# Minibinder mutations against MJ0173

The target is MJ0173, a putative transcriptional regulatory protein from Methanocaldococcus jannaschii.

Target sequence, possibly a single domain: MVEDSFLTDTQIKVLKLRKKGLTQEEIAKMLGTSRANISMIEKRAKENIKKAYNTIKIYNRIMAPLSIEIEEGTDVLEIPDIVFKKADEEGIKVKYNTLELIELIKENASEFIEKRTVKKKFKIYILENGDLDVGGS

Its site is mostly helical, with nonpolar Ile12, Leu17, Met30 and Leu31 among charged Asp9, Lys13, Lys16, Lys20, Glu26 and Lys29. Target loops add Met1, Val2, Gly21 and Leu22.

Starting 70-residue minibinder: QRPAAVRVVDANDGREYPALPLRDKATGERFYLGIRDGRNYAITEDGRVSPLSFDEWLERLDNAEVVRAQ

In silico complex, binder last:
Amino acid sequence: MVEDSFLTDTQIKVLKLRKKGLTQEEIAKMLGTSRANISMIEKRAKENIKKAYNTIKIYNRIMAPLSIEIEEGTDVLEIPDIVFKKADEEGIKVKYNTLELIELIKENASEFIEKRTVKKKFKIYILENGDLDVGGS
Amino acid sequence: QRPAAVRVVDANDGREYPALPLRDKATGERFYLGIRDGRNYAITEDGRVSPLSFDEWLERLDNAEVVRAQ
Repeated sequence: MVEDSFLTDTQIKVLKLRKKGLTQEEIAKMLGTSRANISMIEKRAKENIKKAYNTIKIYNRIMAPLSIEIEEGTDVLEIPDIVFKKADEEGIKVKYNTLELIELIKENASEFIEKRTVKKKFKIYILENGDLDVGGS
Repeated sequence: QRPAAVRVVDANDGREYPALPLRDKATGERFYLGIRDGRNYAITEDGRVSPLSFDEWLERLDNAEVVRAQ
């Protein structure tokens, strides 16, 4: 039984066949359609997936018990202490240690950071389960 | 150079199905998953065709690996 989702049955088939290593042309032959049609189906499936991820991100940010605004000029190496202090004050155990937090920030906030300095303010959301979400306002 | 999808003939009525050759990971059994006129099928190596629901077709696919000709 397929659970209710934003993906159509055909989109699911295409994604699974791609994961098994079939090319779009091979899938088109199997489904009795053109490669161009398979390309469009796959594109729409990826758009639906992206929208679903964005929906979850928006929901998590709305429901996050804490958010911290990281100001322009902040030293990236100081950010973990800021996060830990705020989380401790609210009784939330953060899932990450200092090194993991720095890597998370560098990976997810790279557009706000130049080398070791915050160049554009951004927010860190502290989720109830101790996970973090990093993004702009 | 060798496409995964093949054409498999129903041993009973001679109909051709575009089909994906597979091997069940748990049992090692060779079979095909086919689609014809929007309907889902499992096909045995000897050409016996059985209809599948969408969920059954996906489950059979998930539990198998693609077999490509060398």

All structures and outcomes here come from computation, not from laboratory measurement. Each round mutates the best binder so far, called the parent sequence, and is compared with it.

## Round 1: L58Y

Leu58, in the binder's helix, rests against target Ile12 and Lys16. What does tyrosine do here?

Predicted affinity decreases, so leucine stays. Tyr58 reaches the same residues, but nearby contacts shift, with binder Ile35 losing target Lys13. The larger ring may unsettle the surrounding fit.

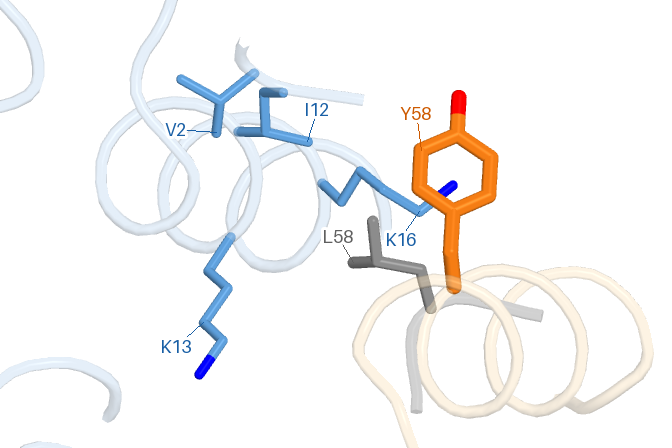
L58Y (old side chain gray, new orange) with target Val2, Ile12, Lys13 and Lys16 (blue). These views use one predicted model apiece and draw its polar contacts as dashes; a bond that most other predictions lack is treated as absent in the text.

## Round 2: R2P+D55V

Binder loop residue Arg2 grazes target Glu26, while helical Asp55 touches target Met1 and hydrogen-bonds to the backbone of Met1 and Val2. What follows from removing both charges?

Predicted affinity is essentially unchanged, and the parent sequence stands. Pro2 remains marginal, and Val55 finds no lasting partner, suggesting that the aspartate's hydrogen bonds contribute little.

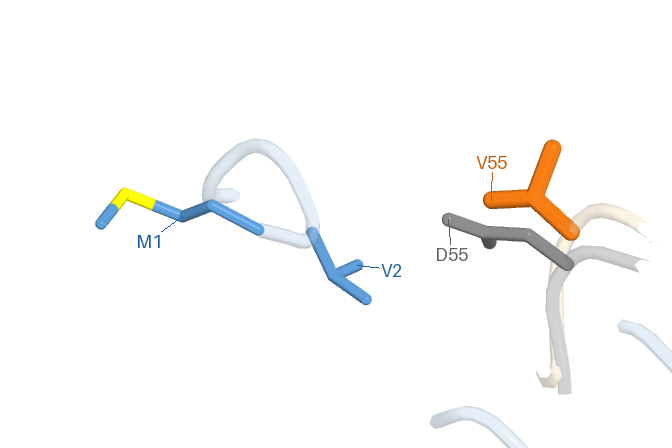
D55V with target Met1 and Val2.

## Round 3: R2Y+D55M+R68N

The same two binder positions change along with loop residue Arg68, which forms a salt bridge with target Glu26 and a hydrogen bond to the target's Gly21 backbone. How does this combination fare?

Predicted affinity decreases sharply, and the mutations are dropped. The binder cannot be placed reliably on the target, so contacts cannot explain the loss or single out a mutation.

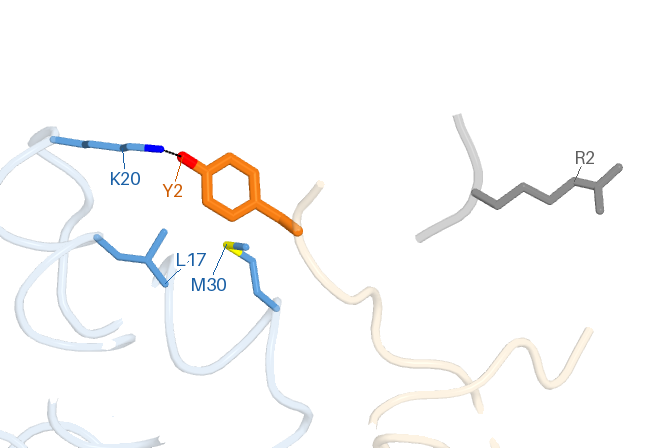
R2Y, with the old binder laid onto the new pose, and target Leu17, Lys20 and Met30.

## Round 4: A5V

Ala5, in a binder loop, only brushes target Glu26 and Met30. What happens with valine?

Predicted affinity increases, and A5V enters the parent sequence. Val5 nestles against target Glu26, Lys29 and Met30, although binder Ala4 loses target Leu22. The branched side chain probably covers nonpolar surface that alanine can hardly reach.

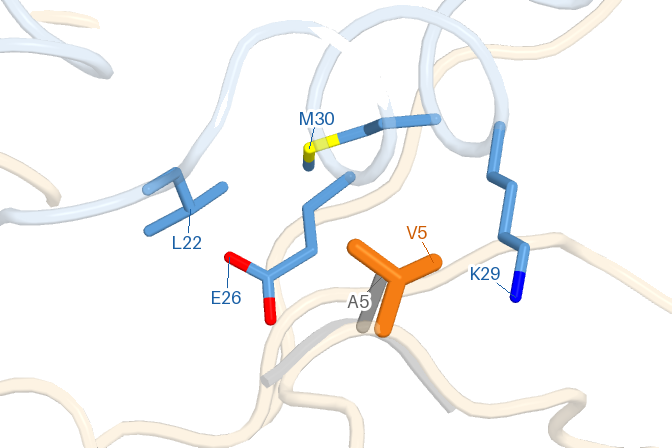
A5V with target Leu22, Glu26, Lys29 and Met30.

## Round 5: P18N+E65D

On the binder's strands, Pro18 lies against target Met30, and Glu65 has no consistent partner. Do these replacements matter?

Predicted affinity holds level, so neither is kept. Asn18 trades target Met30 for Lys29, touching it and hydrogen-bonding to its backbone, while Asp65 remains unengaged. The gain and loss may cancel.

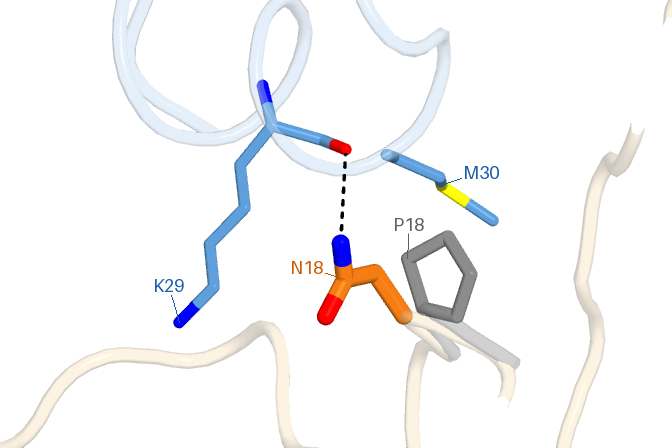
P18N with target Lys29 and Met30.

## Round 6: A4S+F54M+D55V

Binder loop residue Ala4 hydrogen-bonds through its backbone to target Glu26. In the binder's helix, Phe54 contacts target Val2, Asp9, Ile12 and Lys13, and Asp55 bonds to the target's N-terminal backbone. What if all three change?

The result is a decrease in predicted affinity, and the parent sequence is retained. Ser4 keeps the backbone bond, Met54 reaches only target Asp9 and Lys13, and Val55 touches target Met1 and Val2. Binder Trp57 also loses target Leu17. Poorer nonpolar packing may be responsible, but no single mutation can be blamed.

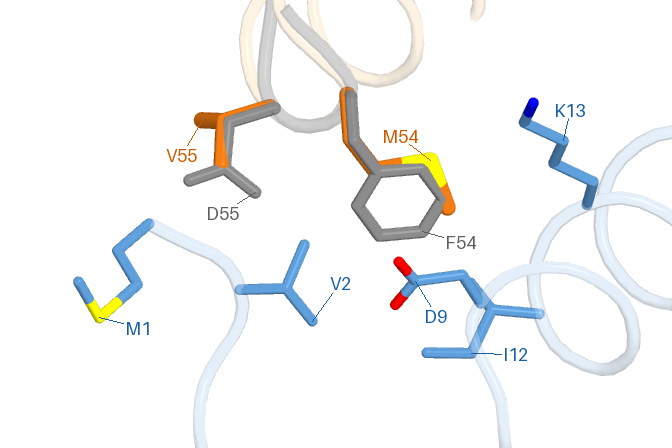
F54M and D55V with target Met1, Val2, Asp9, Ile12 and Lys13.

## Round 7: D55F

How does an aromatic ring compare with binder Asp55 and its hydrogen bonds to target Met1 and Val2?

The two are about equal in predicted affinity, and aspartate stays. Phe55 leans on target Met1 without those bonds, again suggesting that they are dispensable.

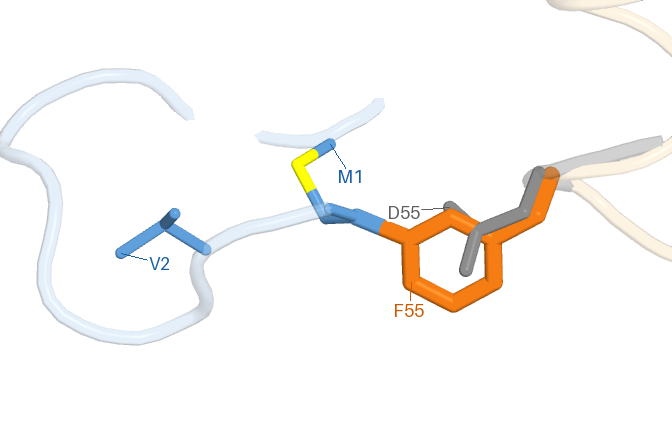
D55F with target Met1 and Val2.

## Round 8: K25R+F54N

Binder loop residue Lys25 sits near the similarly charged target Lys20, and Phe54 spans target Val2, Asp9, Ile12 and Lys13. What do arginine and asparagine bring?

Predicted affinity scarcely moves, and neither is adopted. Arg25 preserves the like-charge pairing, while Asn54 touches only target Asp9. The contacts do not explain why losing the ring costs so little.

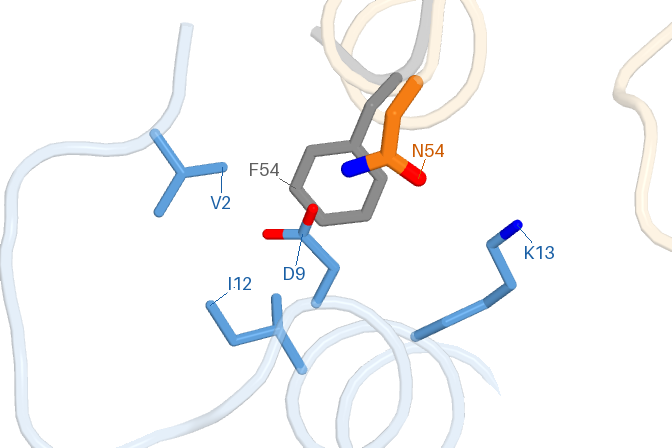
F54N with target Val2, Asp9, Ile12 and Lys13.

## Round 9: P18N+N40D

Binder Pro18 contacts target Met30, and Asn40, on another binder strand, hydrogen-bonds to target Lys13. What comes of mutating them together?

Predicted affinity increases slightly, and both join the parent sequence. Asn18 again bonds to the target's Lys29 backbone, and Asp40 forms a salt bridge with Lys13. Since P18N+E65D is neutral, the new charge pair is a plausible cause, though N40D is not tested alone.

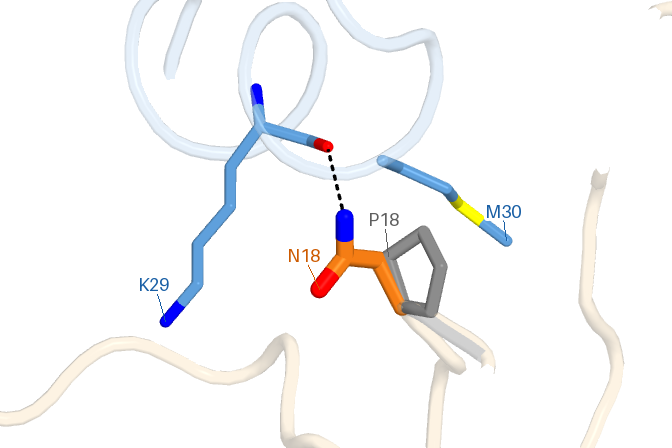
P18N with target Lys29 and Met30.

## Round 10: R2P+F54M

Binder Arg2 skims target Glu26, and Phe54 still covers target Val2, Asp9, Ile12 and Lys13. How do proline and methionine compare?

There is no clear change in predicted affinity, so the parent sequence stays. Pro2 remains peripheral, and Met54 keeps the ring's partners, though some neighboring helix contacts lapse. Flexible, nonpolar methionine appears to be an adequate substitute here.

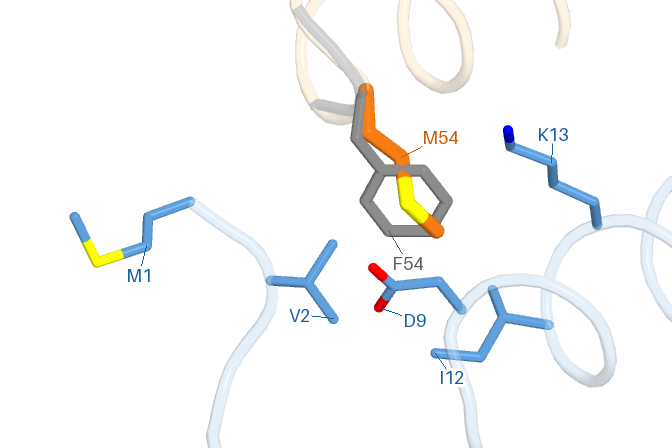
F54M with target Met1, Val2, Asp9, Ile12 and Lys13.

## Round 11: R2P+G34A+D55A

Binder Arg2 and strand residue Gly34 lightly touch target Glu26 and Met30, respectively, while Asp55 now has no stable target contact. What is the effect of replacing all three?

A slight increase in predicted affinity carries all three into the parent sequence. Pro2 and Ala34 keep the same faint contacts, and Ala55 just reaches target Met1 and Val2. Contacts do not explain the gain. Proline and alanine might steady the binder's backbone, but their contributions cannot be separated.

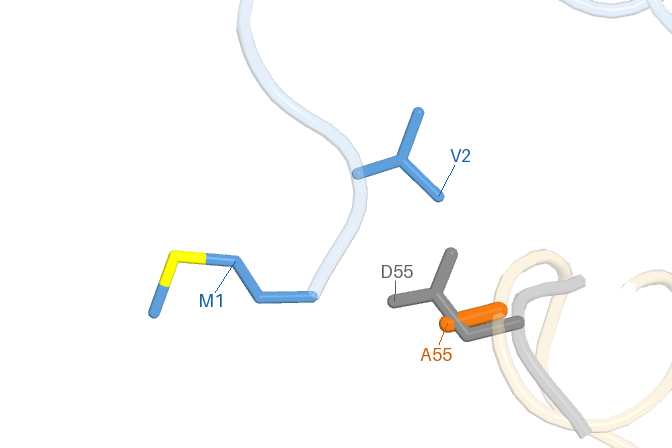
D55A with target Met1 and Val2.

## Round 12: F54N

Binder Phe54 continues to meet target Val2, Asp9, Ile12 and Lys13. What does asparagine do on its own?

Predicted affinity stays about the same, and phenylalanine is kept. Asn54 touches and hydrogen-bonds to target Asp9, while binder Leu58 gains target Lys13. These interactions may offset the lost packing.

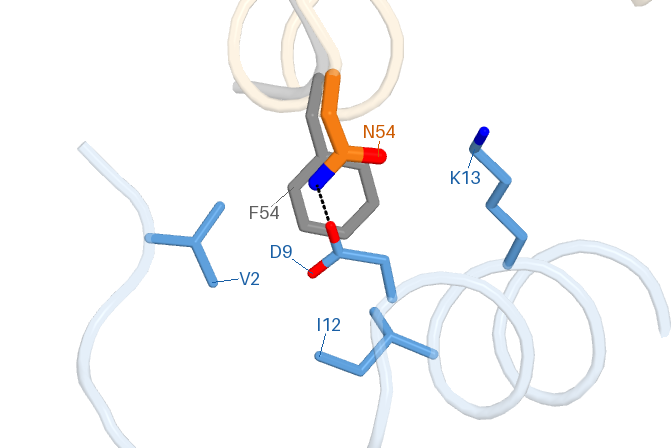
F54N with target Val2, Asp9, Ile12 and Lys13.

## Round 13: A4S+N18D

Binder Ala4 touches target Leu22 and bonds to Glu26, while binder Asn18 bonds to the target's Lys29 backbone. What happens with serine and aspartate?

The pair leaves predicted affinity level and is set aside. Ser4 keeps its backbone bond but loses target Leu22. Asp18 touches target Lys29 without a hydrogen bond, and binder Arg68 loses its bonds to target Gly21 and Glu26. None of the lost interactions seems essential.

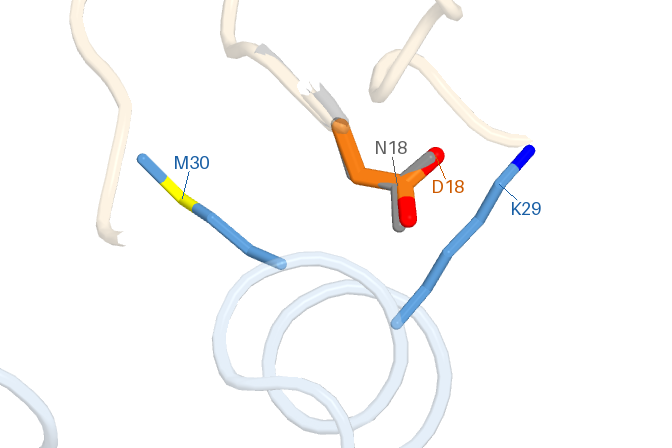
N18D with target Lys29 and Met30.

## Round 14: W57H+A64W

Trp57, in the binder's helix, lies across target Lys13, Leu17 and Met30. Binder strand residue Ala64 hydrogen-bonds through its backbone to target Lys20. What if one shrinks and the other grows?

Predicted affinity decreases, and both mutations are discarded. His57 retains only target Lys13, Trp64 keeps the backbone bond without adding contacts, and binder Leu61 loses its packing against target Lys20. The smaller, more polar histidine probably covers the nonpolar patch poorly, though the bulk of Trp64 may also contribute.

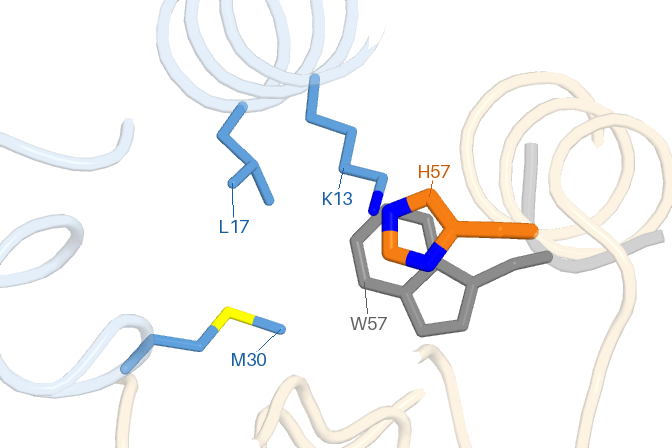
W57H with target Lys13, Leu17 and Met30.

## Round 15: K25D+R68V

Binder Lys25 lies near target Lys20, and binder Arg68 bonds to target Gly21 and Glu26. What does replacing both positive residues do?

Predicted affinity is little changed, leaving the parent sequence as it is. Neither Asp25 nor Val68 holds a target contact. Relief of repulsion may balance the lost bonds, or both positions may matter little.

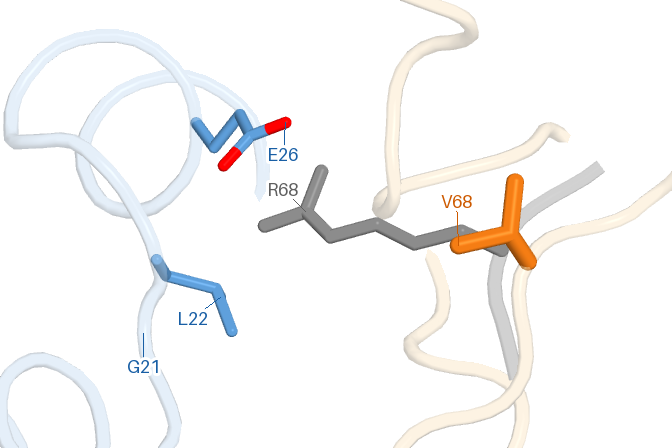
R68V with target Gly21, Leu22 and Glu26.

## The resulting design

The best design carries R2P+A5V+P18N+G34A+N40D+D55A. Its predicted affinity is far higher than the starting binder's, and its interface is modelled with moderate confidence.

Final sequence: QPPAVVRVVDANDGREYNALPLRDKATGERFYLAIRDGRDYAITEDGRVSPLSFAEWLERLDNAEVVRAQ

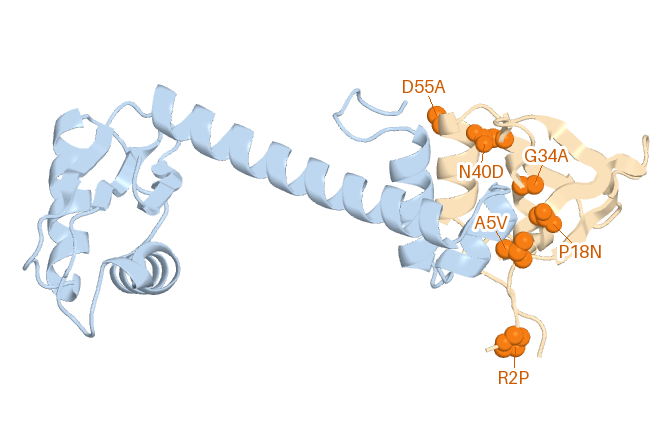
The whole final complex, with the target pale blue, the binder pale orange and side chains that differ from the start as orange spheres.

## What this target wants from a binder

The predictions favor nonpolar coverage of the target's helices. Binder Leu20, Ile35, Trp57, Leu58 and Leu61 supply it, although only positions 57 and 58 are varied. The clearest single gain is a small branched side chain at binder position 5, against target Glu26, Lys29 and Met30.

Around this core, the favored design pairs binder Asp40 and the untested Asp62 with target Lys13 and Lys16. Binder Ala4 and Ala64 add backbone hydrogen bonds to target Glu26 and Lys20. Binder positions 18, 54 and 55 accept both polar and nonpolar residues, and the Arg68 salt bridge is dispensable in some combinations.

The predictions argue against tyrosine at binder position 58 and against W57H+A64W, A4S+F54M+D55V and especially R2Y+D55M+R68N. A4S, F54M and D55V each also appear in a neutral variant, so mutations tolerated in one setting need checking again when combined.